User: What chemical problem does this site on the YraN family protein from Alphaproteobacteria pose for an 80-residue minibinder?

Target: MARWIWWIMGVMHLICHRIYVRHVKTLSLNRMHSSTSYSKGLFAEFLARMYLRMHGCRIIKSRYITGRNTNRAEIDIIARYKDTLIFIEVKRRNNLQCAWDAITPTQAVRLRRAAETYIITHNWRGDARFDAIMVCGWKIHWIKNAI

Starting binder: QERFRLSRAERRLARAAMQYVAEHPEAFGLDEDDQRDFEHFRRRFLRADEDGGGGDEELDRQIATILLYLELAYARVAAR

Modelled complex:
């Protein structure tokens, strides 16, 4: 176990060093020629979950869906930090935008309804808030209290 | 025109690292959704690697970024 762990960490360290050098030295306007819209969404959500975990959050639920038809709402990630539930919208962007452009009023109404359903269904008694995570290429911007 | 490409040696190492993650997802804190999404990217990487040219710049960046985040996640889980 320990030998395999050190070997894997060595491999990851070498690759991470290459990432650092390349990302610092290049501004790249990436063309996503081999990726579908679905794959881009999976990548962004995967990174967001990892990023939240690195900052001490526990992932409670991914892709929580509630409602039907025009009242259908989805919360991309529900996370917990201490006694706070965080309802998260993940956005993929080609460039950075102002933080409060991350969630539209229409999205905010739907997210609030879905969050209420989750809170009631699971009898949550702690604090709750809404955040956005913007994934711009390899960069992540966590916008707290986005609503 | 800047291009990010993993070298042949880096590809072999990435393949081994991804295999280890697939066999030990709990060591990296991966839940069921993470494991399904990771396997999607792992299969894409392996297919591109078998074609002898590796992936394109986007796939190489995605894999490198995923491995970076998994290294950080492992360190966080191990510290608990």
């Amino acid at each position: 176990m320990a030998r395999w762990i050190w070997w894997i960490m060595g491999v990851m360290h070498l690759i991470c060093h290459r990432i650092y050098v390349r990302h610092v030295k290049t501004l790249s306007l990436n063309r996503m020629h081999s990726s579908t819209s679905y794959s881009k969404g999976l990548f962004a959500e995967f990174l967001a979950r990892m990023y939240l975990r690195m900052h001490g959050c526990r992932i409670i639920k991914s892709r929580y869906i509630t409602g039907r038809n025009t009242n259908r709402a989805e919360i991309d990630i529900i996370a917990r930090y201490k006694d706070t539930l965080i309802f998260i919208e993940v956005k993929r962007r080609n460039n950075l935008q102002c933080a409060w452009d991350a969630i539209t009023p229409t999205q905010a109404v739907r997210l609030r309804r879905a969050a209420e359903t989750y809170i009631i269904t699971h009898n949550w008694r702690g604090d709750a808030r809404f955040d956005a995570i913007m994934v711009c290429g390899w960069k992540i911007h966590w916008i707290k209290n986005a609503i | 025109q800047e291009r990010f490409r993993l070298s042949r040696a880096e590809r072999r190492l990435a393949r081994a690292a991804m295999q280890y993650v697939a066999e030990h997802p709990e060591a990296f804190g991966l839940d069921e959704d993470d494991q399904r999404d990771f396997e999607h990217f792992r299969r894409r990487f392996l297919r591109a690697d078998e074609d002898g040219g590796g992936g394109d710049e986007e796939l190489d960046r995605q894999i490198a970024t995923i491995l970076l985040y998994l290294e950080l996640a492992y360190a966080r889980v191990a510290a608990r």

Reply: The site is mostly helical, with oily and aromatic side chains lying beside arginines. A binder has to cover the greasy surface while accommodating those positive charges. Every structure and binding effect described here is a computational prediction, not a measurement.

User: Binder D34, in helix 2, lies against target F46 and forms salt bridges with R49 and R53. Is D34I predicted to bind less or more avidly than the starting design?

Reply: Far less avidly, with no reliable bound arrangement emerging. That leaves no new contacts to inspect, but isoleucine cannot pair with arginine, so losing the charge is the likely cause.

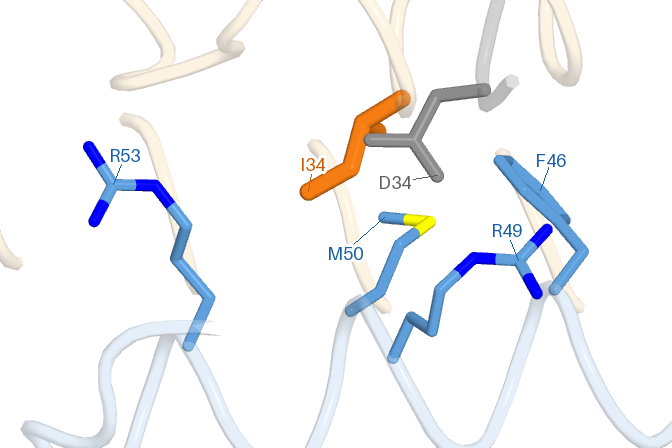
D34I with target F46, R49, M50 and R53, showing the old side chain in gray, the new in orange and the target in blue. Dashes in these pictures mark polar contacts in a single prediction; a bond that most other predictions lack is treated as absent in the text.

User: Binder D31, in a loop, pairs with target R53. How does D31A compare with the running best, still the starting design?

Reply: It is predicted to underperform badly. Alanine only grazes R53, and nearby binder D33 loses touch with target S62. The salt bridge probably anchors this loop.

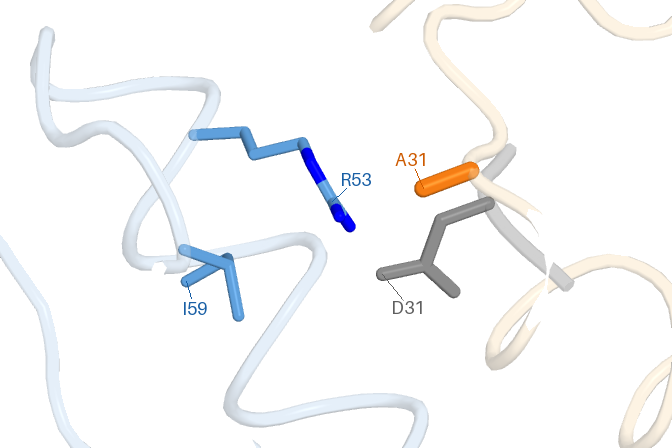
D31A with target R53 and I59.

User: Binder E10, in helix 1, rests against target R18 in a salt bridge. Would you keep E10Q or drop it?

Reply: Either way; predicted binding hardly shifts, so E10 stays. Glutamine leaves R18 and settles against target I15. This ion pair seems dispensable, or the new packing compensates.

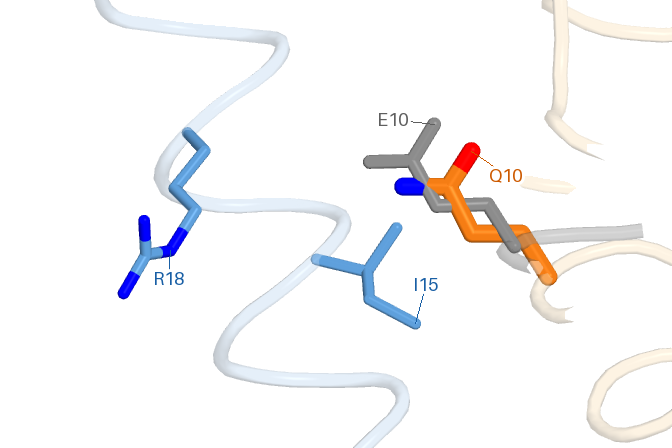
E10Q with target I15 and R18.

User: Binder L13 touches target V11. Should L13T bind less or more avidly?

Reply: About equally, by prediction, and it is not adopted. Threonine still reaches V11, suggesting that a smaller, more polar side chain suffices here.

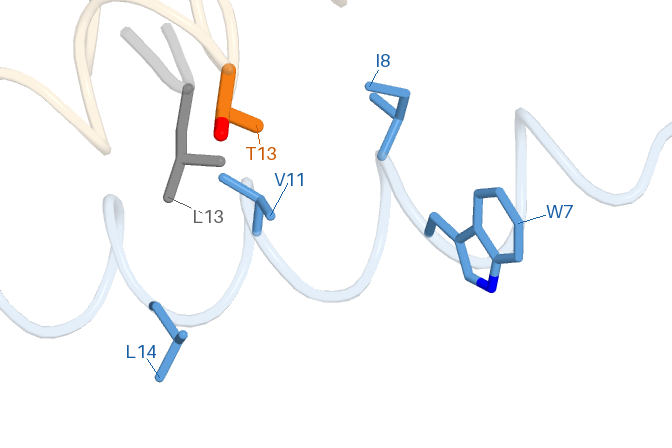
L13T with target W7, I8, V11 and L14.

User: Binder Y74, in helix 3, leans on target I5 and M9. Evaluate Y74M.

Reply: It probably matches the running best, which stands. Methionine keeps M9 and trades I5 for I8. This oily patch apparently accepts a flexible chain as readily as a ring.

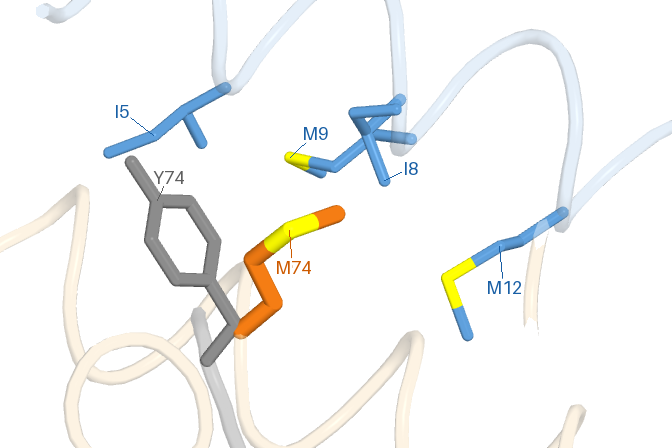
Y74M with target I5, I8, M9 and M12.

User: Binder Y20, in helix 1, meets target W4 and I8. Keep Y20W or drop it?

Reply: Either way; computed binding is about the same, so tyrosine remains. Tryptophan lies against target I5 and I8, and the larger ring seems to exchange contacts without improving the fit.

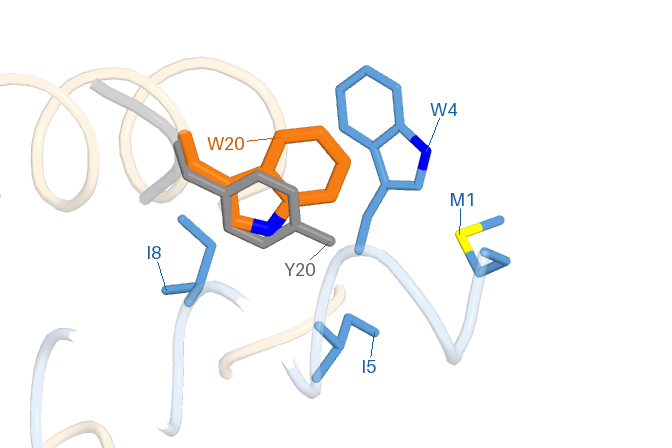
Y20W with target M1, W4, I5 and I8.

User: Binder D37, in helix 2, forms salt bridges with target R49 and R63. Do you expect D37V to bind less or more avidly?

Reply: About equally in the model, so D37 stays. Valine gives up the ion pairs but nestles against target L42 and F46. Hydrophobic contact plausibly repays the loss, while binder D34 is still available to pair with R49.

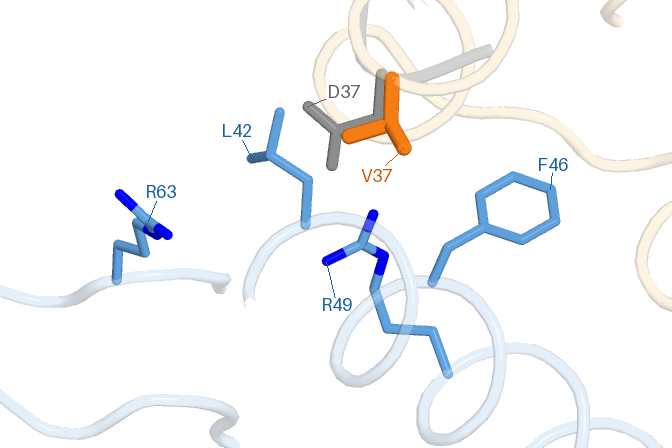
D37V with target L42, F46, R49 and R63.

User: Binder R76, late in helix 3, only brushes target R53, M54 and G56. How does R76L fare?

Reply: It is predicted to outperform the running best and takes its place. Leucine also makes only glancing contact, with R53 and M54, so packing explains little. Removing a positive charge near R53 may help, and leucine suits a methionine neighbor.

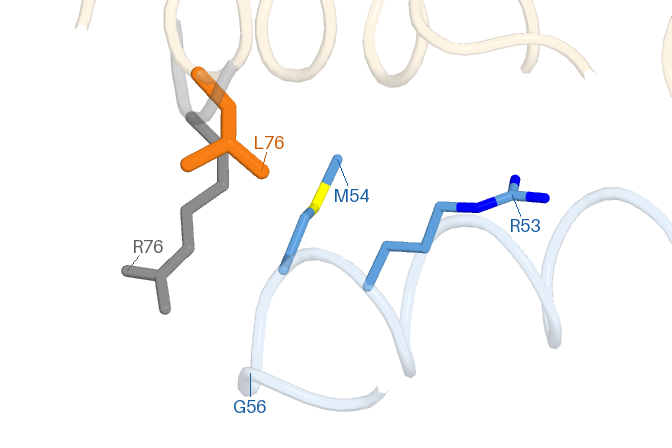
R76L with target R53, M54 and G56.

User: With L76 carried forward, binder Y20 now sits against target M1 and I5. Would you keep Y20F?

Reply: Either way; predicted binding holds steady, and Y20 is retained. Phenylalanine touches target I8 instead. The hydroxyl appears unnecessary, and the aromatics tried here look interchangeable.

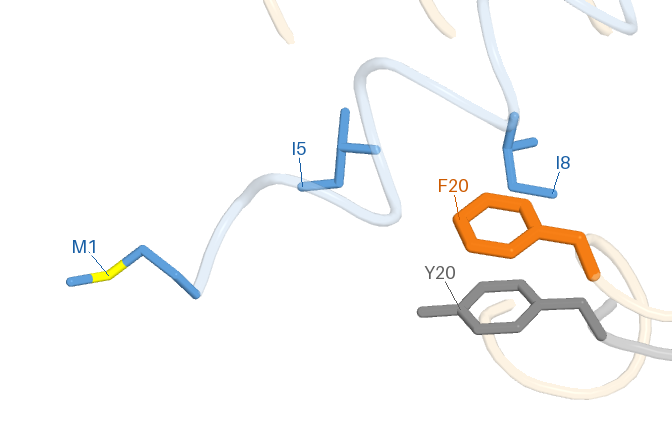
Y20F with target M1, I5 and I8.

User: Binder L67, in helix 3, makes slight contact with target M12. Is L67T expected to bind less or more avidly?

Reply: Far less avidly, so it is discarded. Threonine skims target M12, I15 and C16, which hardly explains so large a predicted loss. A polar, beta-branched residue may weaken the helix or the binder's own packing.

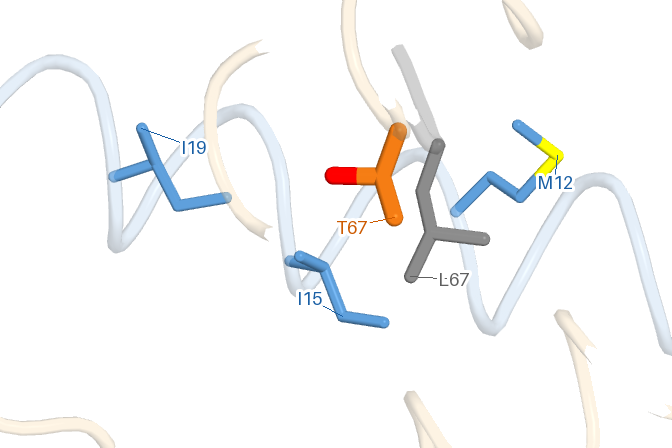
L67T with target M12, I15 and I19.

User: Binder H40, in helix 2, contacts target Y38 and L42 and hydrogen-bonds to S39. Evaluate H40L.

Reply: It probably underperforms the running best and is set aside. Leucine loses Y38 and S39 and scarcely reaches L42. It seems to cover this partly polar surface less well than the histidine ring.

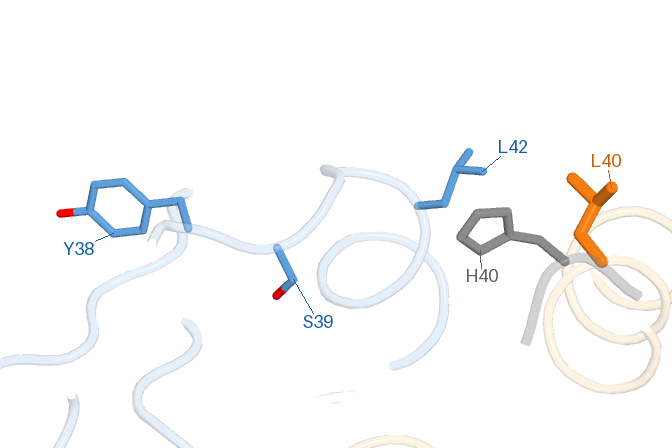
H40L with target Y38, S39 and L42.

User: Binder R36 sits close to target R63, positive beside positive. Keep R36Q or drop it?

Reply: Either way; modelled binding barely moves, so R36 stays. Glutamine makes no lasting target contact. The repulsion was probably mild, perhaps screened by water or offset by neighboring aspartates.

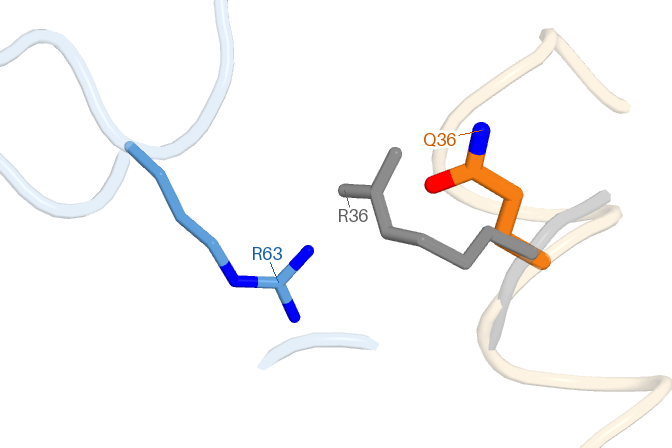
R36Q with target R63.

User: Binder Q1, at the chain's tip, has no persistent target contact. Should Q1S bind less or more avidly?

Reply: About equally, the prediction says, and it is not taken up. Serine finds no regular partner either, as might be expected of a loose terminus.

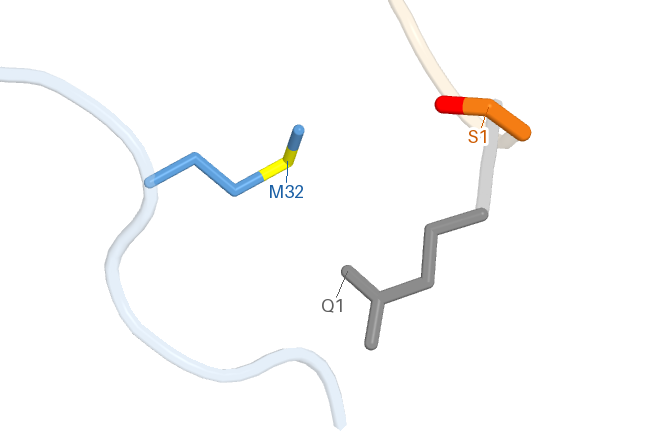
Q1S with target M32, the old binder laid onto the new pose.

User: Binder I66, in helix 3, presses against target F43 and F46. How does I66M compare?

Reply: It is predicted to outperform the running best, so M66 is carried forward alongside L76. Methionine touches the same phenylalanines, while binder F38 gains contact with target F46 and binder F41 with target S39. Its flexible, sulfur-containing chain may fit the rings better and let helix 2 settle closer.

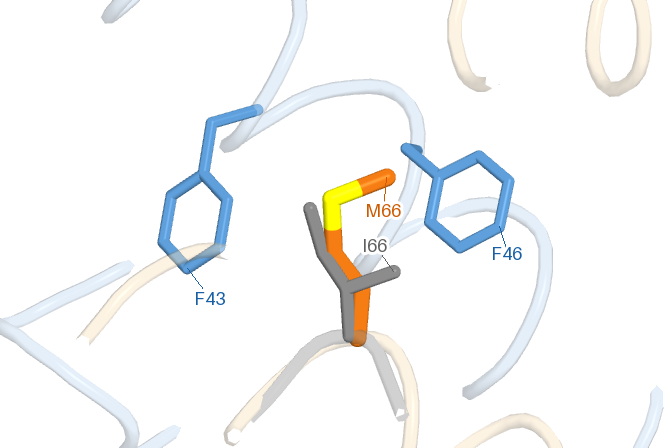
I66M with target F43 and F46.

User: Next door, binder T65 touches target F43, L47 and W138. Would you keep T65I?

Reply: Either way; predicted binding is essentially unchanged, so T65 stays. Isoleucine meets the same partners. Both residues are beta-branched, so shape may matter more here than polarity.

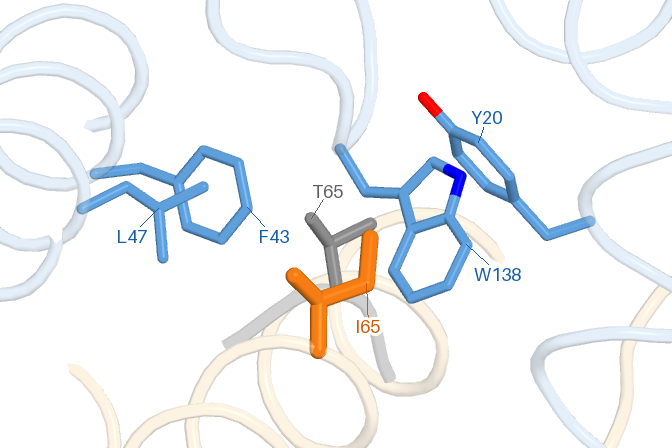
T65I with target Y20, F43, L47 and W138.

User: Binder H40 still lies against target Y38 and L42, hydrogen-bonded to S39. Is H40Y predicted to bind less or more avidly?

Reply: About equally, and histidine is retained. Tyrosine covers Y38, S39 and L42 without the hydrogen bond. Since leucine fared worse, a flat ring spanning this surface probably matters more than that bond.

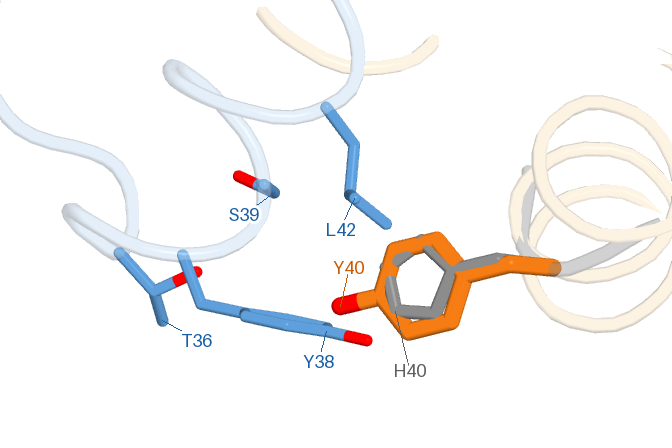
H40Y with target T36, Y38, S39 and L42.

User: Binder R61, in helix 3, rests on target H23 and M32. Evaluate R61D.

Reply: It probably matches the running best, which stands. Aspartate forms a salt bridge with target R22, while binder R3 loses its backbone hydrogen bond to that arginine. The gains and losses may simply cancel.

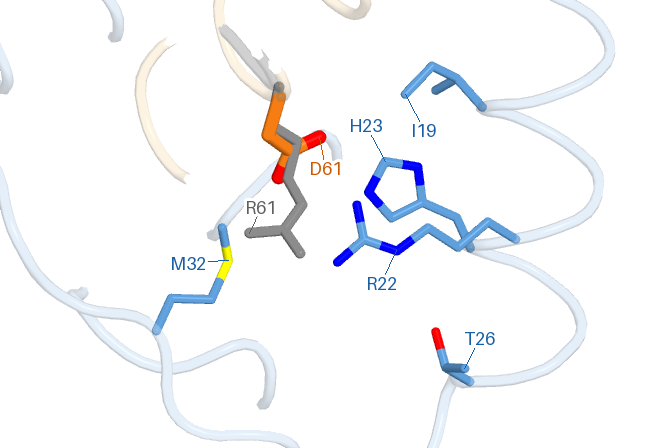
R61D with target I19, R22, H23, T26 and M32.

User: Binder L72 contacts target M54. Keep L72M or drop it?

Reply: Either way; computed binding stays level, so L72 remains. Methionine also lies against M54, and either medium-sized hydrophobic chain seems adequate.

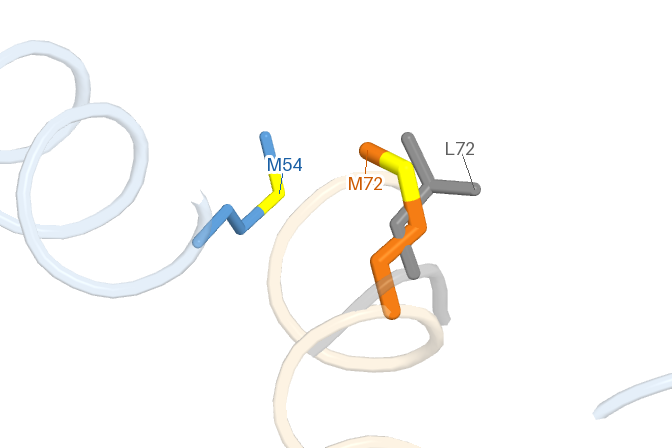
L72M with target M54.

User: Which design comes out best overall?

Reply: The starting binder with R76L and I66M. It is predicted to bind better than the start, and its interface is modelled with confidence.

Final binder: QERFRLSRAERRLARAAMQYVAEHPEAFGLDEDDQRDFEHFRRRFLRADEDGGGGDEELDRQIATMLLYLELAYALVAAR

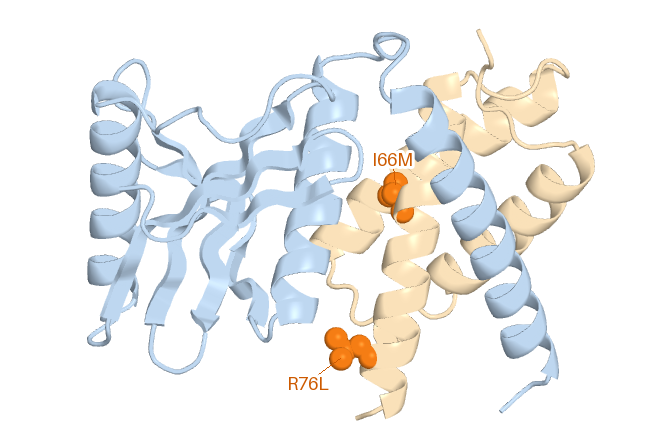
The final complex, with the target pale blue, the binder pale orange and the side chains that differ from the start as orange spheres.

User: What does this target want from a binder?

Reply: The predictions favor acidic side chains at binder positions 31 and 34, facing target R53 and, for D34, R49. Other charge pairs look negotiable: binder E10 and D37 can each give way to a neutral residue that finds hydrophobic contact.

They also favor a largely hydrophobic face on binder helix 3, with methionine at 66 against target F43 and F46, leucine at 67 near M12, and leucine rather than arginine at 76 near R53 and M54. Binder Y69 covers target L47, M50, M54 and I140, though no mutant tests it. Binder position 40 does best with a ring, histidine or tyrosine, across target Y38, S39 and L42.

Binder positions 1, 13, 20, 36, 61, 65, 72 and 74 tolerate the substitutions tried, without predicted gain. The changes to avoid are stripping the charge from binder D31 or D34, putting threonine at 67, and replacing the ring at 40 with leucine.